The target was a bacterial metal-binding protein: MTSIHGHEVLTMMLSNGQSWTIDRLVAAIDEKFGREARFHTCSQEGMTARELVDFLAARGKFIPVEEGFVTHKSKICNH

The starting antibody Fv, numbered sequentially along each chain (H: heavy, L: light, with target residues unprefixed), was: VH: QVQLQQPGTELVNPGASLKMSCKTSGYTLTLLSTHWVKQTPGQGLEWIGAIYLASGKTSYSQKFKGKATLTTDTSSSTAYMQLSSLTSEDSAVYYCAREAQLDKMYWGQGTSVTVSS VL: QIVLTQSPSSLAVSVGEKVTLSCKSSQSLFDKDDNENMLAWYQQKSGRSPKLLLHWASERHSGVPDRFTGSGSGTDFTLTISSVKAEDLAVYYCQQKLNFTSTFGGGTKLEIK

Here is the predicted structure of the unmutated complex.
């Protein structure tokens, strides 16, 4: 069972410049990676999509904009 | 402008349960998590646990597993903590602290809980 | 369980003196995802809720005076007050927030002579 690195979610968020809400982001993750997918980072393993969103948010990866949030490629760890 | 509103005082009987609230009002960035902290008079801060907004995941200090239960109302800006099987050792001030985007951290003024003997 | 040990437990100093407060962690607080140490410092004055002074070991929160500086990494951390003012009378706590959990240190009570 393959675990997906959280940077792939950040990369997906950048794909066309759109802004996000938590619910829209989770839906997009589910569509791209499947609802049963698990996610990891350098420090965490076995996260659901929603747990990954909590993790990324707590680490300042989401930048608020007028309607929701975006990310920036500088927020992506190169591990 | 951003205010966290907690009940000021609660007087409760031993053995009862208490559910206290932490309501955020005013302009806010997206809230990310709510933490709860206990402080017995004249003593230090004890982290009870946290609840995270996107997943609803809860994390508890080992000392408070089985004592505290954290929930949120996803349709409102309100977080809750329930304390069960109250004893005099639960008499303390209980703070909520809510984390928002841009490293903002908001603290309530605390709920003073007294468990009557 | 990550234990934070603060020292000294209390001290009294005169206005203008330099103060150094220690926080030692039972485990490294260095986080590989952000290359930061996940440690915060709080000030609590009597009868008030805690106030965040620093996060990520050394980054001052908005509005915190320059006399408060944080240093250290891994397991050993220091809060320094370069020239104490009367208004600095408080208890100071360190807090870690690694891996969705948190703990506080036991606190250091700072008194002003």
């Amino acid at each position: 069972m393959t675990s997906i690195h959280g940077h792939e979610v950040l990369t997906m968020m950048l794909s066309n410049g759109q802004s996000w809400t938590i619910d829209r982001l989770v839906a997009a993750i589910d569509e791209k990676f499947g609802r049963e997918a698990r996610f990891h980072t350098c420090s965490q393993e076995g996260m659901t999509a929603r747990e990954l969103v909590d993790f990324l948010a707590a680490r300042g990866k989401f930048i608020p904009v007028e309607e929701g949030f975006v990310t920036h490629k500088s927020k992506i760890c190169n591990h | 402008q951003v205010q966290l509103q907690q009940p000021g005082t609660e007087l409760v009987n031993p053995g009862a349960s208490l559910k206290m609230s932490c309501k955020t009002s005013g302009y806010t960035l997206t809230l990310l998590s709510t933490h709860w902290v206990k402080q017995t008079p004249g003593q230090g801060l004890e982290w009870i646990g946290a609840i995270y907004l996107a997943s609803g995941k809860t994390s508890y200090s080992q000392k408070f597993k089985g004592k505290a239960t954290l929930t949120t109302d996803t349709s409102s800006s309100t977080a809750y903590m329930q304390l069960s099987s109250l004893t005099s050792e639960d008499s303390a001030v209980y703070y909520c602290a809510r984390e928002a985007q841009l490293d903002k951290m908001y603290w309530g003024q605390g709920t003073s809980v007294t468990v009557s003997s | 369980q990550i234990v934070l040990t603060q020292s000294p437990s209390s001290l009294a100093v005169s206005v203008g003196e330099k103060v150094t407060l220690s926080c030692k962690s039972s485990q490294s607080l260095f986080d590989k995802d952000d290359n930061e140490n996940m440690l915060a410092w709080y000030q609590q004055k009597s009868g008030r809720s805690p106030k965040l002074l620093l996060h990520w070991a050394s980054e001052r929160h908005s509005g915190v005076p320059d006399r408060f500086t944080g240093s250290g990494s891994g397991t050993d951390f220091t809060l320094t007050i370069s020239s104490v003012k009367a208004e600095d009378l408080a208890v100071y706590y360190c807090q870690q927030k690694l891996n969705f959990t948190s703990t506080f240190g036991g606190g250091t009570k700072l008194e002003i002579k």

Every structure here, and every gain, loss or tie, was computed rather than measured.

The first mutant put isoleucine in place of H:Ser55, phenylalanine in place of H:Gln101 and lysine in place of L:Phe100, and was predicted to come out far behind the starting design, our baseline. Originally, the serine hydrogen-bonded to Asp54, the glutamine lay against Pro64, and L:Phe100 touched Gln44, Asp54 and Phe55. The mutant could not be placed reliably on the target, leaving the cause open.

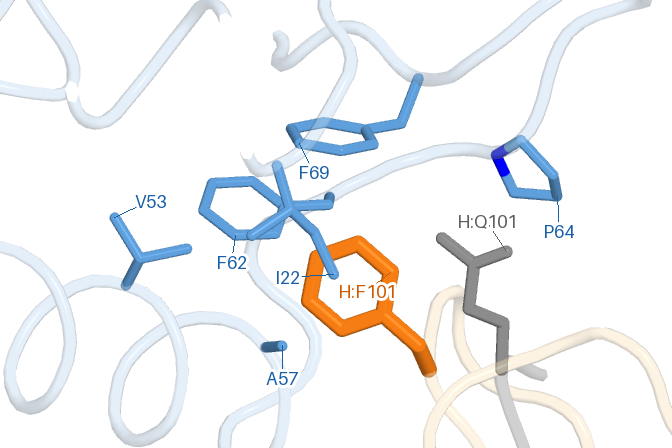
Phenylalanine in place of H:Gln101 near Phe62 and Pro64, with the old side chain gray, the new one orange and target residues blue. In every panel, a dashed line is a polar contact in that particular model; the text follows the consensus of the predictions, so the two can differ.

For arginine in place of H:Ser55 and asparagine in place of H:Lys57, the computed call was strongly unfavorable. Both old residues had rested against Glu51, on a target helix. No dependable complex emerged, but arginine may have been too long to reproduce serine's close fit beside Asp54.

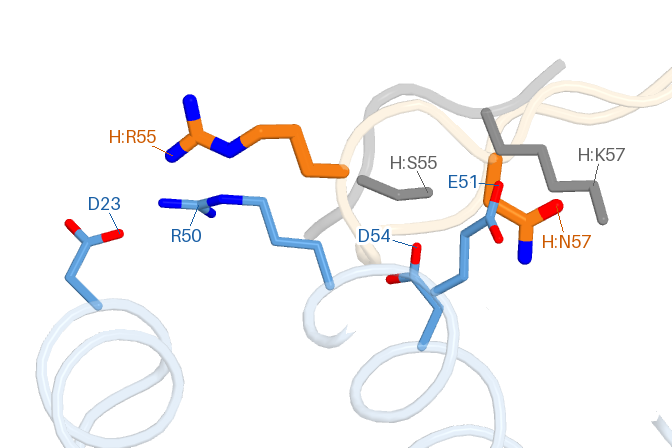
Arginine at H:55 and asparagine at H:57, overlaid on the baseline pose near Glu51 and Asp54.

Given tryptophan in place of H:Ala54 and tyrosine in place of L:Phe100, we would expect greatly diminished binding. The alanine had nestled against Ile22 and Val53 while its backbone hydrogen-bonded to Arg50 and Asp54. The mutant's position was uncertain, perhaps because an indole ring crowded that spot.

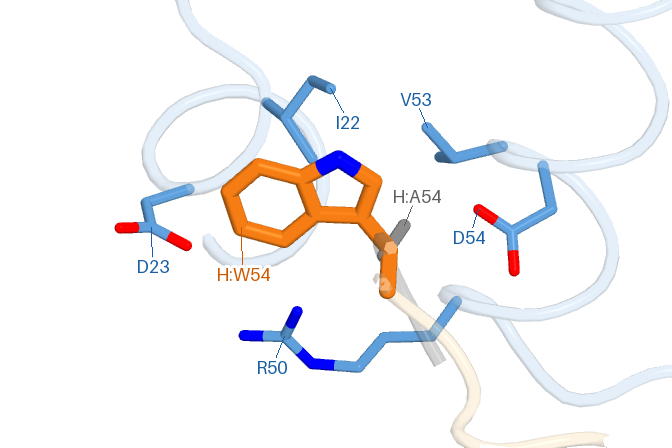
Tryptophan in place of H:Ala54, near Ile22, Val53 and Asp54.

With arginine in place of H:Ala54 and serine in place of L:Phe100, predicted binding was again far worse. No convincing arrangement was found. Crowding at the alanine site or losing the aromatic contact with Phe55 could each have contributed.

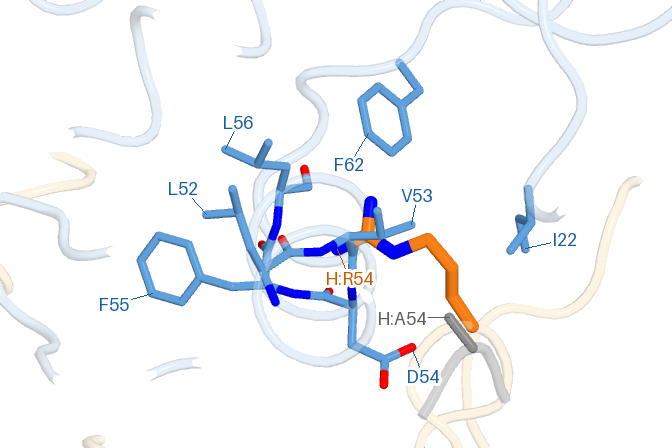
Arginine at H:54, overlaid on the baseline pose near Ile22 and Val53.

On prediction, lysine in place of L:Asp33, with tyrosine in place of both L:Asn99 and L:Phe100, made binding much weaker. The aspartate had hydrogen-bonded to Thr41, Cys42 and Ser43, and the asparagine to Gln44. The new contacts were unresolved, but lysine cannot accept hydrogen bonds from that loop as a carboxylate can.

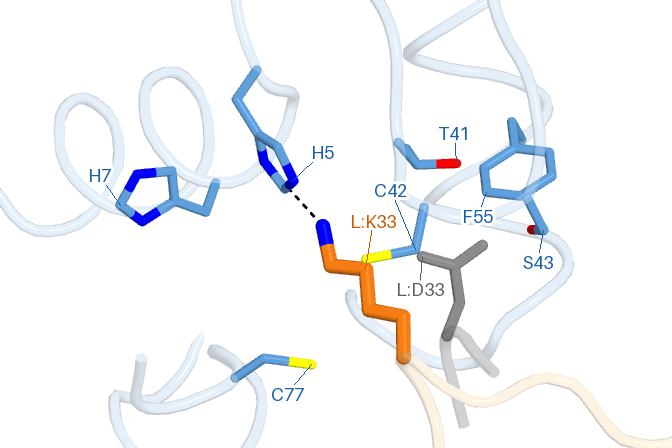
Lysine in place of L:Asp33, near Thr41, Cys42 and Ser43.

Modelled binding moved downward with leucine in place of L:Asp31 and serine in place of L:Asp33. Position L:31 traded a salt bridge with Arg59 for contact with Ser43, while the serine touched Cys42 without the aspartate's hydrogen bonds. New contacts from the third light-chain loop apparently did not compensate.

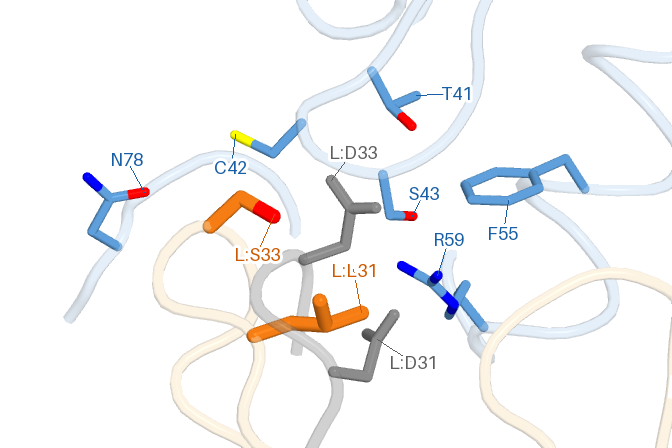
Serine at L:33 and leucine at L:31, near Cys42, Ser43 and Arg59.

Tryptophan in place of H:Leu102, isoleucine in place of L:Asp31 and tyrosine in place of L:Phe100 were predicted to come out about level with the baseline, which we kept. Tryptophan only grazed Pro64, where leucine had packed, and isoleucine touched Arg59 without the salt bridge. Tyrosine held on to Phe55 and added a hydrogen bond to the Glu51 backbone, so gains and losses may have balanced.

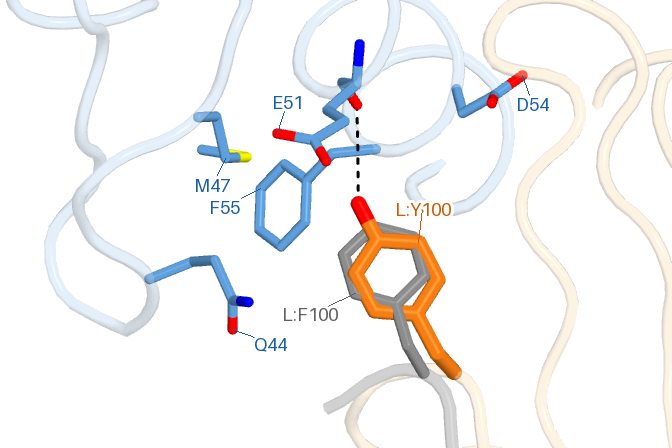
Tyrosine in place of L:Phe100, near Glu51 and Phe55.

The computed verdict on glutamine in place of H:Tyr52, glutamate in place of L:Asp34 and methionine in place of L:Asn99 was very unfavorable. The tyrosine had leaned on Asp54, the aspartate had paired with Arg59 and Lys61, and the asparagine had bonded to Gln44. Without a trustworthy structure, no single edit could be blamed.

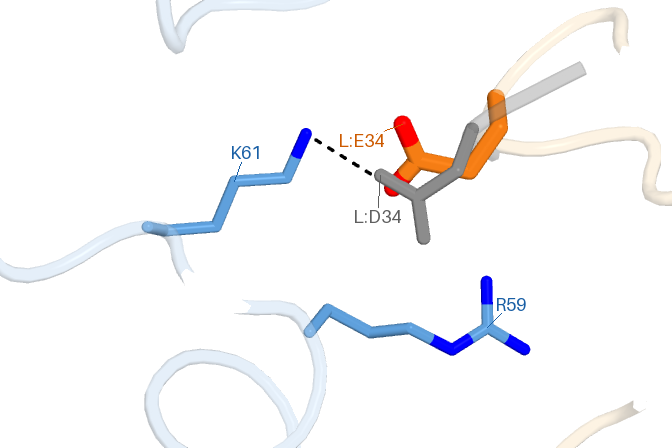
Glutamate in place of L:Asp34, near Arg59 and Lys61.

Given proline in place of H:Ala100 and isoleucine in place of H:Leu102, binding was expected to improve, and this mutant became the baseline. Proline brushed Ala57, Phe62 and Pro64, where alanine had made no lasting contact, and isoleucine gave up leucine's Pro64 contact to skim Ala58 and Gly60. The firmer gains lay elsewhere: H:Leu53 met Ile22 and bonded through its backbone to Asp54, and H:Ala54 settled against Arg50. The pair may therefore have acted indirectly, by adjusting how the loops sat.

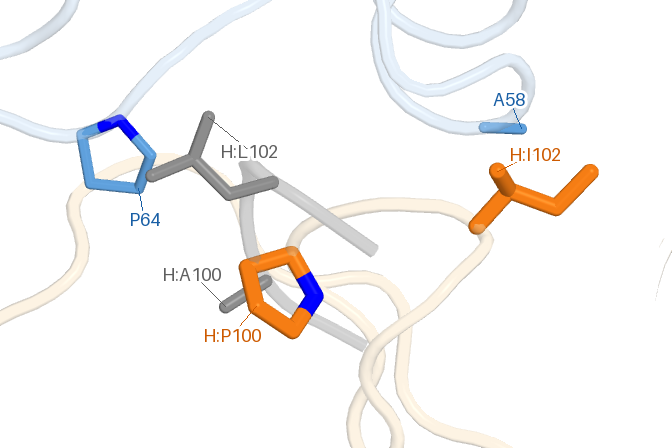
Isoleucine at H:102 and proline at H:100 near Ala58 and Pro64, with the old binder overlaid on the new pose.

With methionine in place of H:Thr30, tyrosine in place of H:Ala54 and histidine in place of L:Asp33, predicted binding was far worse than the new baseline's. Methionine lost threonine's faint contacts, tyrosine lost Val53 and the backbone bond to Arg50, and H:Leu53 let go of Ile22. Histidine bonded to His5 instead of Thr41, Cys42 and Ser43. Disturbing both regions probably added up.

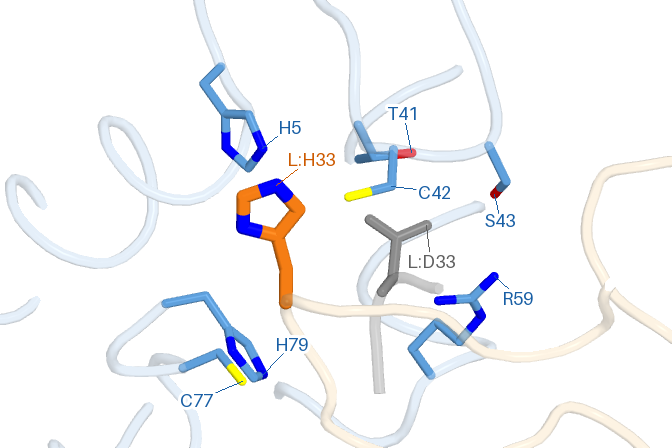
Histidine in place of L:Asp33, near His5, Cys42 and Ser43.

Tryptophan in place of H:Tyr52 and asparagine in place of H:Ser55 made computed binding much weaker. The binder shifted, with tryptophan meeting Ala58 rather than Asp54 and asparagine lacking serine's hydrogen bonds to Asp54. The residues between them lost Ile22, suggesting that larger side chains had unseated this loop.

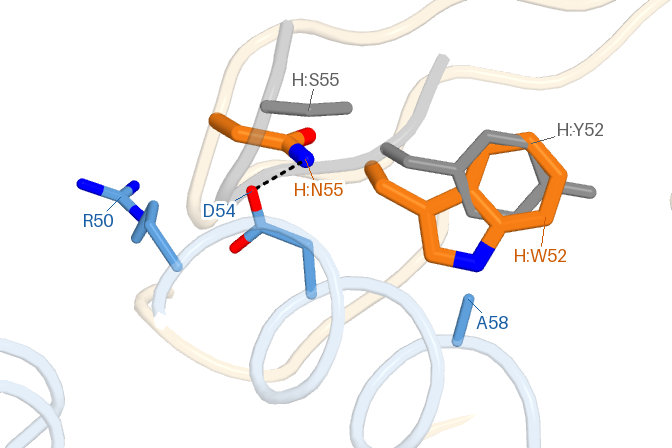
Asparagine at H:55 and tryptophan at H:52 near Asp54 and Ala58, with the old binder overlaid on the new pose.

After arginine in place of H:Ala54, tyrosine in place of L:Asp31 and valine in place of L:Asp33, modelled binding fell steeply. In the baseline, both aspartates formed salt bridges with Arg59. No clear binding mode remained, plausibly because the edits removed those charges and the bonds around Cys42 while crowding the alanine site.

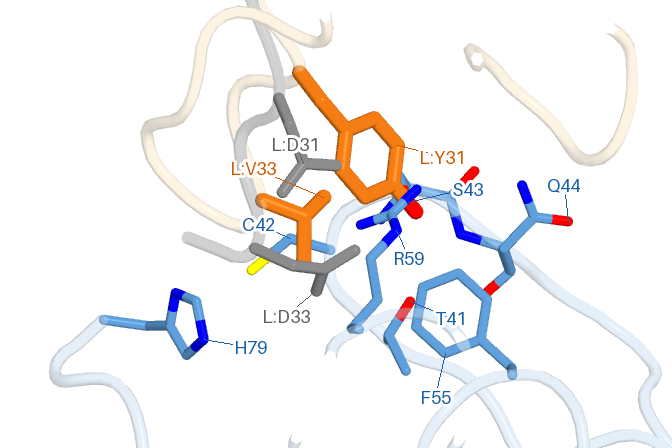
Valine at L:33 and tyrosine at L:31, overlaid on the baseline pose near Cys42 and Arg59.

Methionine in place of H:Leu53, lysine in place of H:Ala54 and histidine in place of H:Ile102 were predicted to land far behind the baseline. The leucine and alanine had both pressed against Ile22, while the isoleucine hardly reached the target. The new geometry was unreliable, though the result again suggested little room at H:54.

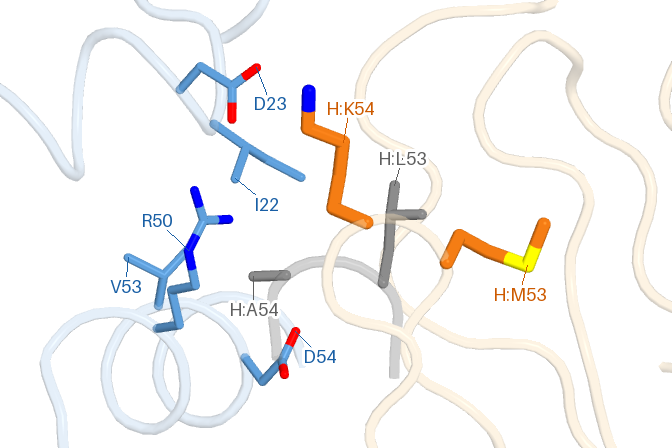
Lysine at H:54 and methionine at H:53, overlaid on the baseline pose near Ile22 and Asp54.

For proline in place of H:Thr30 and serine in place of L:Lys32, the computed call was neutral, and neither edit was kept. Proline lay against Pro64 and Gly68, firming up threonine's glancing contact with the target, while serine, like lysine, only brushed Cys42. The extra packing brought no evident benefit.

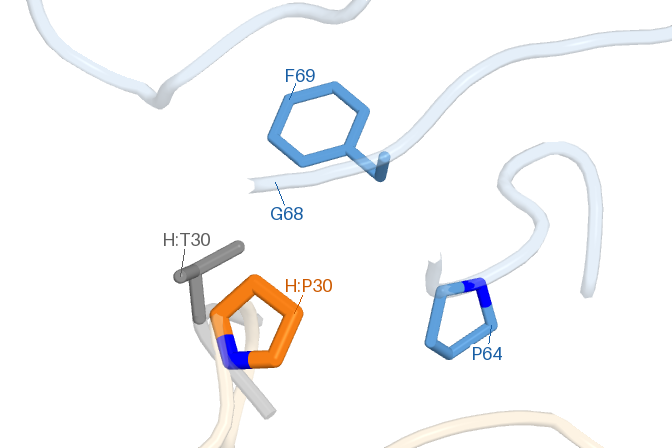
Proline in place of H:Thr30, near Pro64, Gly68 and Phe69.

Given valine in place of H:Gln101 and glutamine in place of L:Asp31, expected binding was diminished. Valine sat more firmly on Pro64, the new glutamine touched Arg59 without a salt bridge, and H:Leu53 lost its bond to Asp54. Since an earlier mutant had tolerated losing that salt bridge, the contacts gave no simple explanation.

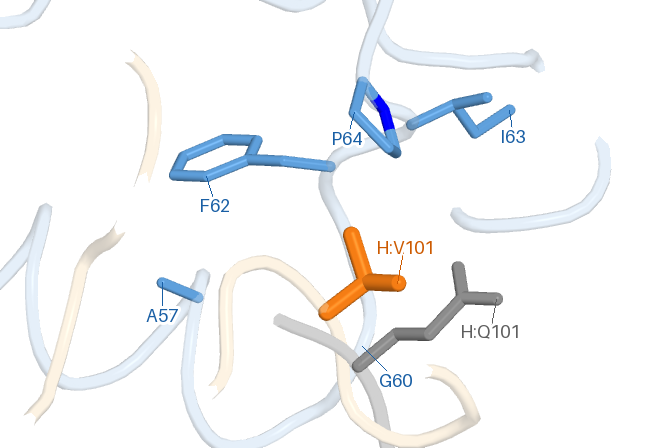
Valine in place of H:Gln101, near Phe62 and Pro64.

With tyrosine in place of H:Leu31, phenylalanine in place of H:Leu32 and serine in place of H:Gln101, the mutant was predicted to bind better, and all three edits were kept. H:Leu31 had covered Ile22, Ala57, Phe62 and Phe69, while H:Leu32 made no stable contact. Now the tyrosine disengaged, and phenylalanine took over that patch and reached Val53 too. Serine kept only a faint touch on Phe62. The aromatic ring may have filled this hydrophobic surface better, although it was never tried alone.

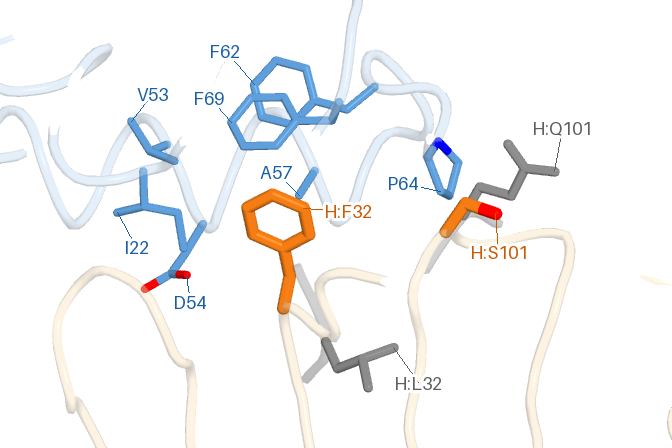
Phenylalanine at H:32 and serine at H:101, near Ile22, Val53, Phe62 and Phe69.

That mutant, which also carried H:Pro100 and H:Ile102, was the best overall and was predicted to be far better than the start: VH: QVQLQQPGTELVNPGASLKMSCKTSGYTLTYFSTHWVKQTPGQGLEWIGAIYLASGKTSYSQKFKGKATLTTDTSSSTAYMQLSSLTSEDSAVYYCAREPSIDKMYWGQGTSVTVSS VL: QIVLTQSPSSLAVSVGEKVTLSCKSSQSLFDKDDNENMLAWYQQKSGRSPKLLLHWASERHSGVPDRFTGSGSGTDFTLTISSVKAEDLAVYYCQQKLNFTSTFGGGTKLEIK

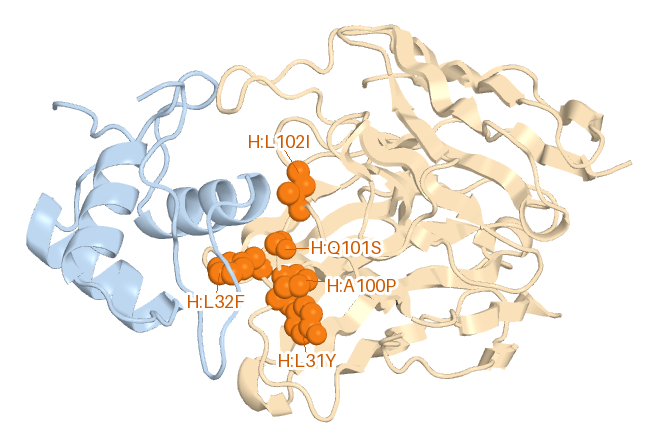
The final complex, with the target pale blue, the binder pale orange and the changed side chains as orange spheres.

So what did this target want? The predictions favored hydrophobic cover for the patch around Ile22, Phe62 and Phe69, supplied by phenylalanine at H:32, with proline, serine and isoleucine making only light contact at H:100 to H:102. Against the helix bearing Asp54, they favored small residues, alanine at H:54 and hydrogen-bonding serine at H:55, flanked by H:Tyr52 and H:Leu53.

On the light chain, they favored aspartate at L:33 for the loop around Cys42 and an aromatic ring at L:100 against Phe55. Aspartates at L:31 and L:34 paired with Arg59 and Lys61, though the charge at L:31 was dispensable in one mutant. Above all, the predictions argued against enlarging H:Ala54 or H:Ser55 and against replacing L:Asp33. Every such mutant fell behind, although each carried other edits as well.